# Designing a minibinder against Universal stress protein

The target is Universal stress protein: MYAHLLLSTDGSEVAKNGLRHGIALAKALKAKVTVIAVTEPLPIDYGSGHASGWIPSQHEMDVFDAASKQRAGNFLDQARGMAEQAGISAELLHVPNAHPATTIIATAKSGGCDLIVMGSHGRRGLKKLFLGSQTSEVLADGSVPVLVVHNEQK

The starting binder is: MRKITVDGEEFLIPEEAIKLLAKDNPYIILESEDGEILDAIPNDKELAEYYVEQGYKIKGIIKN

Folding the sequences together gives this model.
């Protein structure tokens, strides 16, 4: 039986639907919830009018990190609100400058999460199952079971 | 894409998804109460019972 769910969010509607499903399931199972927001590193090509040798300054890295933290905070505040509406508490975690799938796997293992909840896109009328790249990577690892939930939005 | 027929209905599942979902412990495919959306859950009796209580229909188990 599942005792500790890991839910991921990137602010998308797909992730929000996954949060909704994960929170409802956690409440029914009386399981603990951790919500993780992983933000990726500064893209090297970002703003690259610099032909060669462009290396971000410490200031540029600090600005990027602050913006990432603010965005992740917004995603996690939304998740906290959803959990509070359902009457459960959730641990909120931001992991900056990291690859989402590997970080989700590592966090689930180190935190003792026994189920990961991830969303995918569905299309009404086609009864089609589509796995996103992050979901596929987590499934391919296979160390923690994954609940895959669809979103009606394309 | 692979077509899978369950109870006379056709489902479209990419081959790469079948491989992942049928790897070690085949996943259960669920259909929402209105029959429009598919979900995939681990092959776990308690999870399946929860989703049936929520109005989902078990459509089958993914096999490679």
């Amino acid at each position: 039986m599942y005792a500790h769910l890991l839910l991921s969010t990137d602010g998308s509607e797909v992730a929000k639907n996954g949060l909704r499903h994960g929170i409802a399931l956690a409440k029914a199972l009386k399981a603990k919830v951790t919500v993780i927001a992983v933000t990726e590193p500064l893209p090297i090509d970002y703003g690259s009018g610099h032909a060669s040798g462009w290396i971000p300054s410490q200031h540029e890295m600090d600005v990027f990190d602050a913006a990432s933290k603010q965005r992740a905070g917004n995603f996690l505040d939304q998740a906290r609100g959803m959990a509070e509406q359902a009457g459960i508490s959730a641990e909120l975690l931001h992991v900056p400058n990291a690859h989402p799938a590997t970080t989700i796997i590592a966090t689930a293992k180190s935190g003792g999460c026994d189920l990961i909840v991830m969303g995918s896109h569905g299309r009404r009328g086609l009864k089609k199952l589509f796995l996103g790249s992050q979901t596929s990577e987590v499934l391919a690892d296979g160390s923690v079971p994954v609940l895959v939930v669809h979103n009606e939005q394309k | 894409m692979r077509k899978i027929t369950v109870d006379g209905e056709e489902f479209l599942i990419p081959e790469e998804a079948i491989k992942l979902l049928a790897k070690d412990n085949p996943y259960i495919i669920l259909e929402s109460e209105d029959g429009e959306i598919l979900d995939a859950i681990p092959n776990d009796k308690e999870l399946a019972e929860y989703y049936v209580e929520q109005g989902y229909k078990i459509k089958g188990i993914i096999k490679n």

All structures and binding effects described here are computed predictions rather than measurements.

## The strand pairings and their surroundings

Step 1 makes two changes to the binder, L12->E and K23->E. L12, on strand 2, forms backbone hydrogen bonds with target K127 and L129 and rests against K128, while loop residue K23 bonds to the backbone of target A140. The predicted effect on binding is a large decrease. No reliable bound arrangement emerges, so contacts cannot tell us which glutamate is responsible.

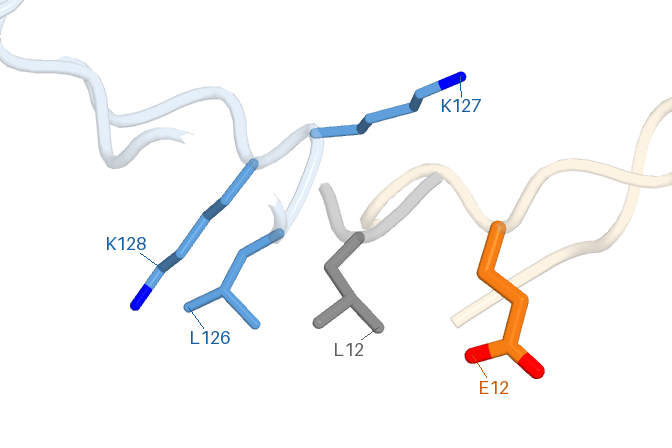
L12->E is overlaid on the earlier pose near target L126, K127 and K128, with the old side chain gray, the new one orange and target residues blue. These views use one predicted model apiece and draw its polar contacts as dashes; a bond that most other predictions lack is treated as absent in the text.

Step 2 tries A40->K on binder strand 4, where the alanine pairs with the backbone of target V148. Checked in silico, this looks like a severe downgrade, and the starting design remains the current lead. The variant cannot be placed with confidence, probably because lysine brings a charge into a hydrophobic patch.

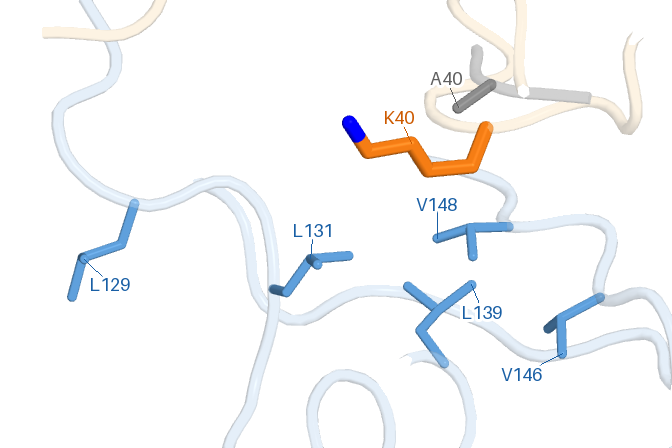
A40->K is shown among target L129, L131, L139, V146 and V148.

Step 3 combines D39->L and A40->L. Binder D39 touches target V149 and hydrogen bonds to H150, next to the pairing of A40 with target V148. The variant is predicted to outperform the current lead and replaces it.

The binder shifts, with L39 against target H21 and V149, and L40 against target L129 and V148, its backbone bond intact. Binder E36 and L38 gain backbone bonds to target E152 and H150, although helix 1 loses some contacts. Better nonpolar packing and a longer strand pairing plausibly explain the gain, but neither leucine can be credited alone.

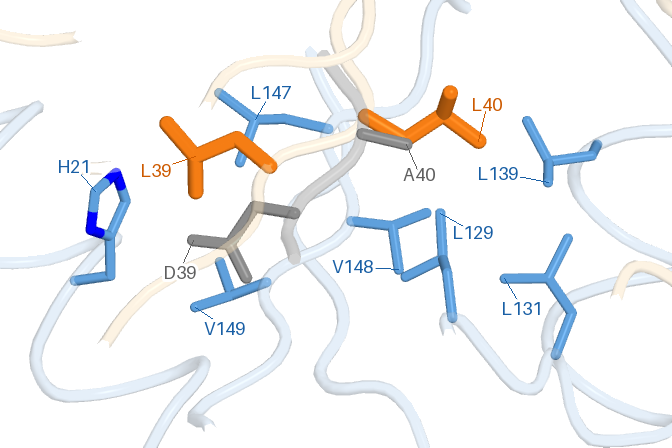
D39->L and A40->L are shown with target H21, L129, V148 and V149.

## Helix 2 and the target's N-terminus

Step 4 introduces D44->F and L47->W. Both original residues touch target Y2, and D44 also hydrogen bonds to it. With the current lead as the baseline, predicted affinity falls sharply. F44 meets target P145, and W47 reaches target M1, A3, L25, L29 and L115. However, the binder moves, and its Y27 loses target L139 and V146 while its E36 unpairs from target E152. The added bulk seems to buy local contacts at the expense of the overall fit.

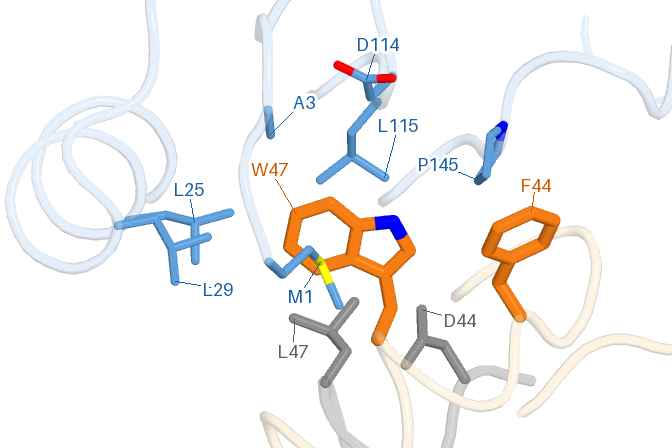
L47->W and D44->F are shown with target M1, A3, L25, L29, L115 and P145.

Step 5 tests E46->K in binder helix 2, where the glutamate touches target M1 and bonds to its backbone. The computed effect on binding is essentially nil, so the change is not kept. K46 still touches target M1 without the hydrogen bond, suggesting that neither that bond nor the charge matters much here.

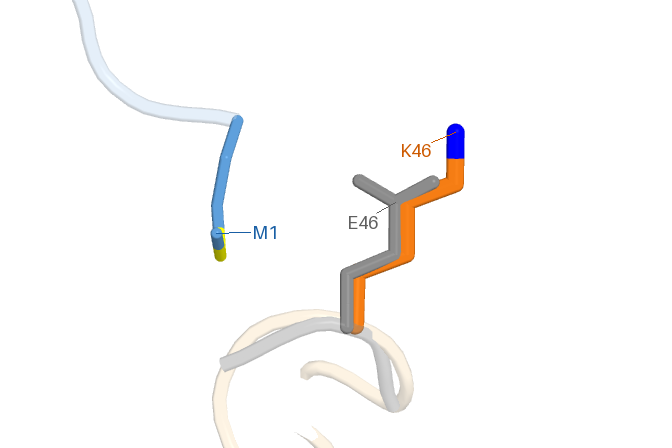
E46->K is shown beside target M1.

Step 6 groups E9->L, S32->D and E46->K. Binder E9 forms a salt bridge with target K127, S32 has no lasting target contact, and E46 meets target M1. In silico, the set looks like a wash, and the current lead stays. L9 only grazes target K127, D32 remains unengaged, and K46 keeps target M1. Binder E10 gains a salt bridge to target K128, perhaps offsetting the one lost.

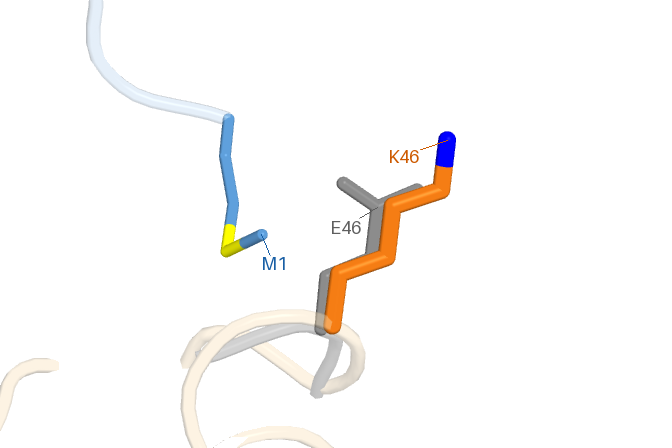
E46->K, one of this step's changes, is shown with target M1.

## The target's K127 loop and the nearby hydrophobic patch

Step 7 isolates E9->L, replacing the binder's salt-bridge partner for target K127. The variant is predicted to match the current lead and is set aside. L9 lies against target K127, while binder E10 gains a salt bridge to target K128 and a backbone bond to L129. This target loop apparently accepts more than one set of contacts.

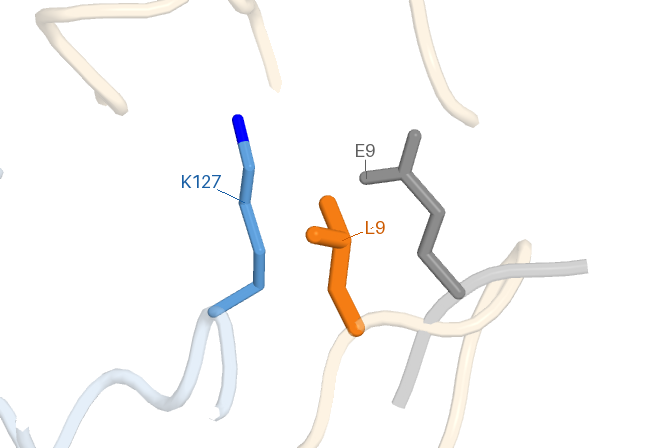
E9->L is shown beside target K127.

Step 8 pairs Y27->D with L40->P. Binder Y27 leans on target L139 and bonds to the backbone of V146, while L40 touches target L129 and pairs with V148. Relative to the current lead, modelled affinity drops steeply, and no dependable pose is found. Either change could be responsible: proline lacks the amide hydrogen used in strand pairing, and aspartate has neither the reach nor the nonpolar surface of tyrosine.

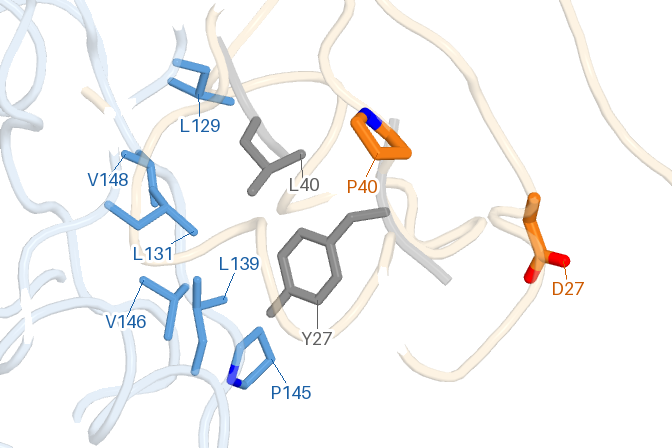
L40->P and Y27->D are overlaid on the earlier pose near target L129, L139, V146 and V148.

Step 9 makes A17->V in binder helix 1, where alanine just brushes target L131 and S136. No real difference in binding is predicted, and the current lead is retained. Valine settles against target L131, S136 and L139, but this extra packing seems too modest to count alone.

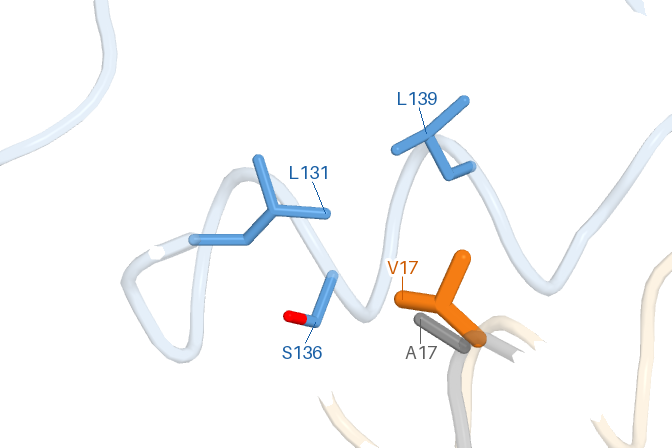
A17->V is shown with target L131, S136 and L139.

Step 10 brings together E9->L, A17->V and E46->K. The old residues respectively form a salt bridge with target K127, brush target L131 and S136, and contact target M1. Checked computationally, the trio looks like an upgrade and becomes the current lead.

L9 touches target K127, V17 meets target S136 and L139, and K46 stays on target M1. Binder E10 again forms a salt bridge with target K128. Each change is neutral alone, so small benefits may be adding up.

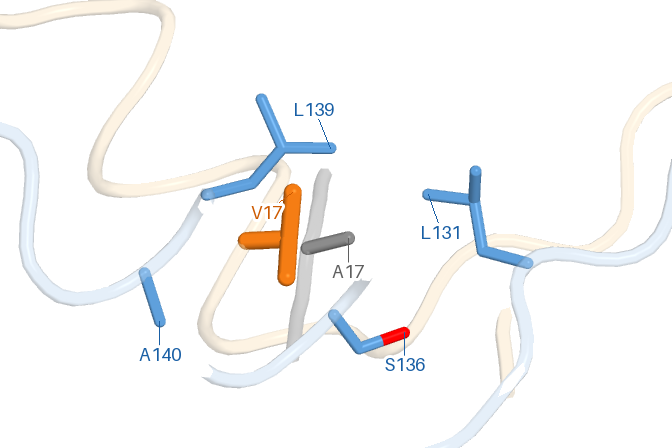
A17->V is shown with target L131, S136, L139 and A140.

Step 11 tries L40->H, replacing the leucine that sits against target L129 and V148. The variant is predicted to underperform the current lead. Histidine keeps its backbone bond and contact with target V148 and adds a hydrogen bond to H150, but it loses target L129. A new polar bond seems a poor exchange for leucine's fit in this nonpolar patch.

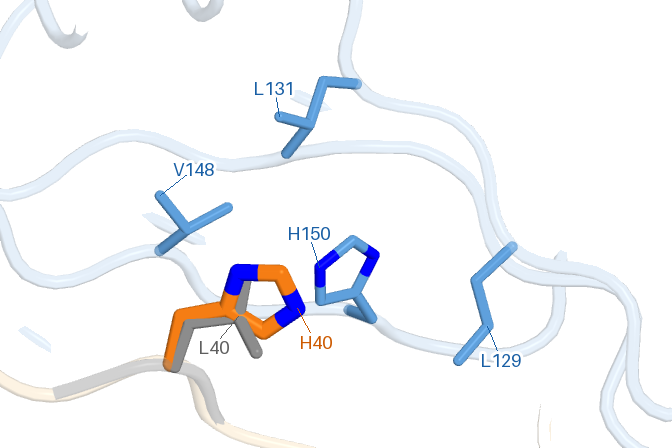
L40->H is shown with target L129, L131, V148 and H150.

## The binder's loops and the edges of the interface

Step 12 makes D24->E at a binder loop position with no persistent target contact. Taking the current lead as the baseline, the change raises predicted affinity and is carried forward. E24 does not engage the target either, and binder Y27 loses some packing against target V146. The contacts do not explain this gain.

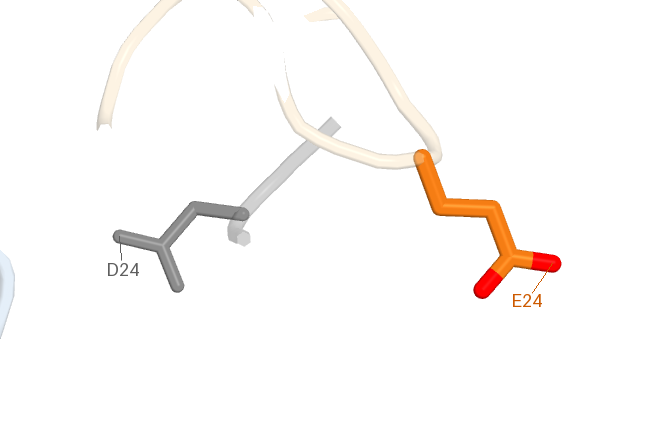
D24->E is shown with the old binder overlaid on the new pose and no target residue near enough to draw.

Step 13 combines E10->Y, I37->L and Y50->R. In the current lead, E10 pairs with the backbone of target L129, I37 skims target V149, H150 and N151, and Y50 rests on target L25 and A28. The computed result is a large decrease in binding, with no trustworthy pose. Arginine may suit that nonpolar helix surface poorly, but the three effects cannot be separated.

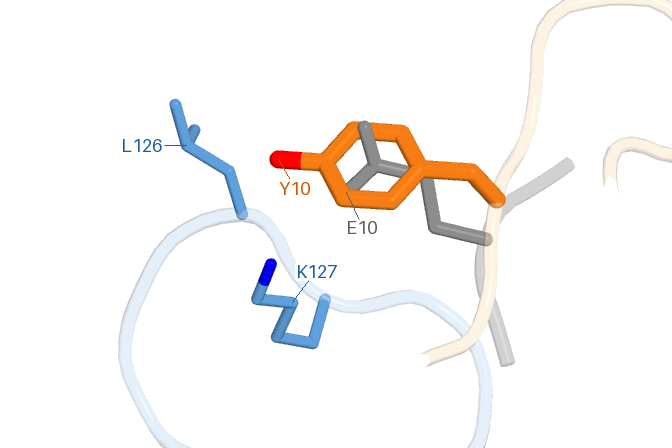
E10->Y is overlaid on the earlier pose near target L126 and K127.

Step 14 introduces P14->D and E36->N. Binder P14 touches target S136, while E36 pairs with the backbone of target E152 and forms a salt bridge with K154. In silico, this looks like a downgrade. D14 makes no lasting contact, and N36 keeps only the backbone bond. Losing the proline's packing, the salt bridge or both could account for the result.

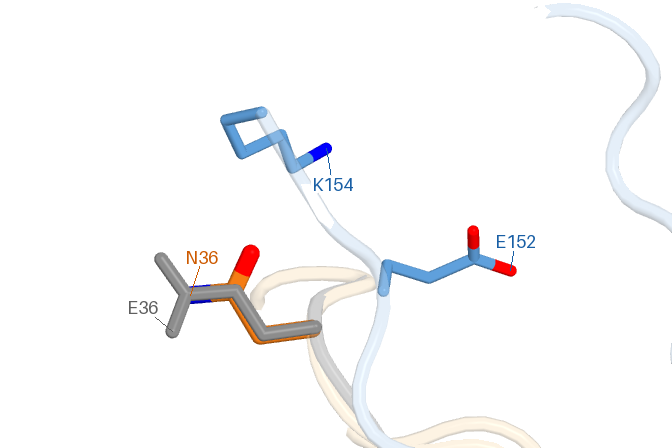
E36->N is shown with target E152 and K154.

Step 15 pairs V17->A with L38->Q. Binder V17 contacts target S136, L139 and A140, and L38 lies against target H150 and pairs with its backbone. The variant is expected to bind less well than the current lead. Q38 preserves both interactions, but A17 scarcely reaches the target helix, and binder L40 loses target L129. Thinner hydrophobic packing is a likely cause, though neither change is isolated here.

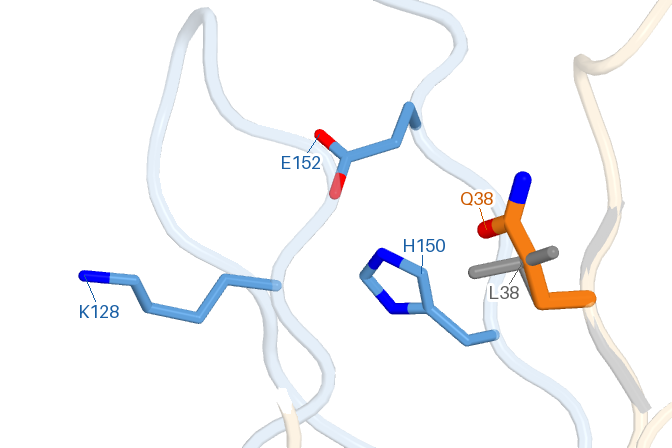
L38->Q is shown with target K128, H150 and E152.

Step 16 tests Y27->L, at the binder tyrosine that touches target L139 and bonds to the backbone of V146. Against the current lead, the change greatly lowers predicted affinity. Leucine holds neither contact. Strand 4 also rearranges, with binder E36 leaving target E152 and binder I37 pairing with target H150. Tyrosine's long ring and hydroxyl probably help position the binder in a way that hydrophobicity alone cannot.

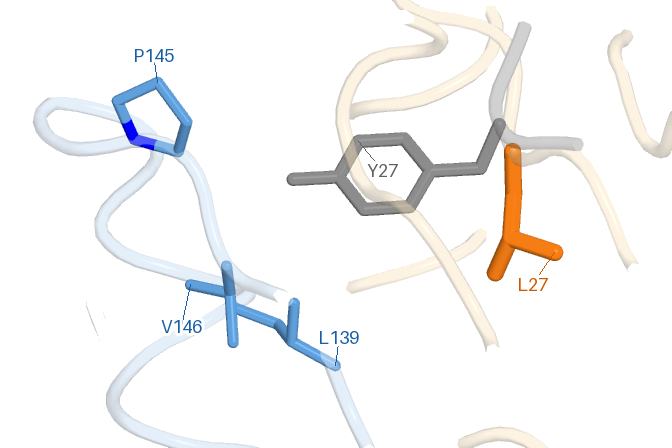
Y27->L is shown with target L139, P145 and V146.

## The flanks at strand 2 and helix 2

Step 17 groups E10->K, F11->R and P42->A. Binder E10 and F11 engage target L129 through backbone bonding and packing, respectively, while P42 nestles against target L115, P145 and V146. The predicted effect is a large loss of binding. The pose shifts, and A42 gains a backbone bond to target V146, but K10 and R11 disengage and binder L12 unpairs from target L129. Repulsion from target K127 and K128 may contribute, as may the lost proline packing.

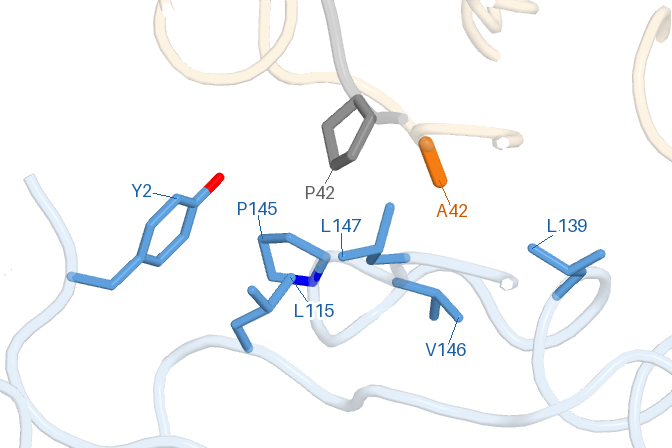
P42->A is shown with target L115, P145, V146 and L147.

Step 18 makes L9->D and D44->M. Binder L9 has no stable target contact in the current lead, whereas D44 touches and hydrogen bonds to target Y2. Checked in silico, the pair looks like a major downgrade. D9 gains a salt bridge to target K128, and M44 contacts target Y2, L115 and P145 without the hydrogen bond. As in step 4, binder Y27 loses its hold and E36 unpairs from target E152. Both steps replace D44, hinting that it helps maintain the pose, although neither tests it alone.

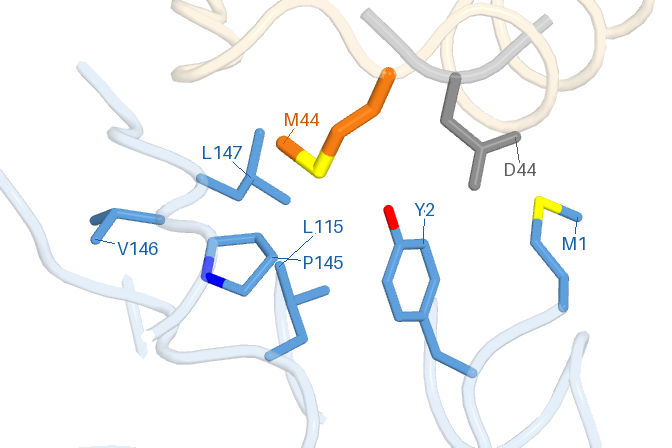
D44->M is shown with target Y2, L115 and P145.

Step 19 combines L9->F and L47->M. Binder L9 is unengaged, and L47 touches target M1 and Y2. The variant is predicted to fall far short of the current lead. F9 reaches target K127, and M47 keeps both contacts while adding target L147. Target L129 now meets binder L38 instead of L40, which may weaken the central packing, but the contacts do not readily explain so large a loss.

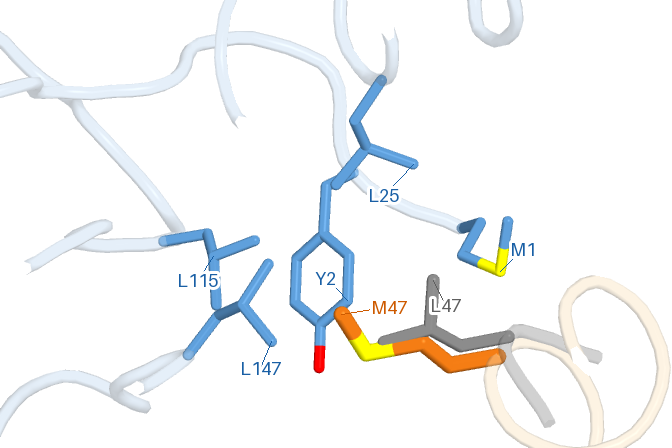
L47->M is shown with target M1, Y2, L25, L115 and L147.

## What this target wants from a binder

The best design comes from step 12 and carries E9->L, A17->V, D24->E, D39->L, A40->L and E46->K. Its interface is modelled with confidence, and it is predicted to bind far better than the starting design.

Its sequence is: MRKITVDGLEFLIPEEVIKLLAKENPYIILESEDGEILLLIPNDKKLAEYYVEQGYKIKGIIKN

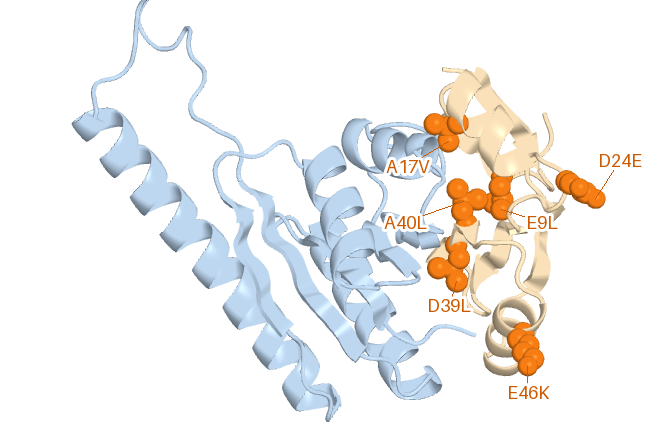
The whole final complex is shown with the target pale blue, the binder pale orange and side chains that differ from the start as orange spheres.

The predictions favor backbone pairing along two stretches: binder positions 36, 38 and 40 with target E152, H150 and V148, and binder positions 10 and 12 with target L129 and L131. At the center, they favor leucines at binder positions 39 and 40, covering target H21, V149, L129 and V148. They also favor tyrosine at 27, which both touches target L139 and bonds to the backbone of V146.

Support for the surrounding positions comes mostly from grouped changes and is less certain. The favored binder has compact nonpolar residues at 14 and 17 against the target helix around S136, glutamate at 36 for target K154, and proline at 42 by target P145. It keeps aspartate at 44 and leucine at 47 against target Y2, and tyrosine at 50 over target L25 and A28. Position 46 tolerates either charge.

The predictions disfavor lysine or histidine at binder position 40 and leucine at 27. Less certainly, they disfavor proline at 40, positive charges at 10 and 11, and large nonpolar replacements at 44 and 47. Added local contacts are expected to help little when they cost the binder its Y27 anchor or its L40 packing.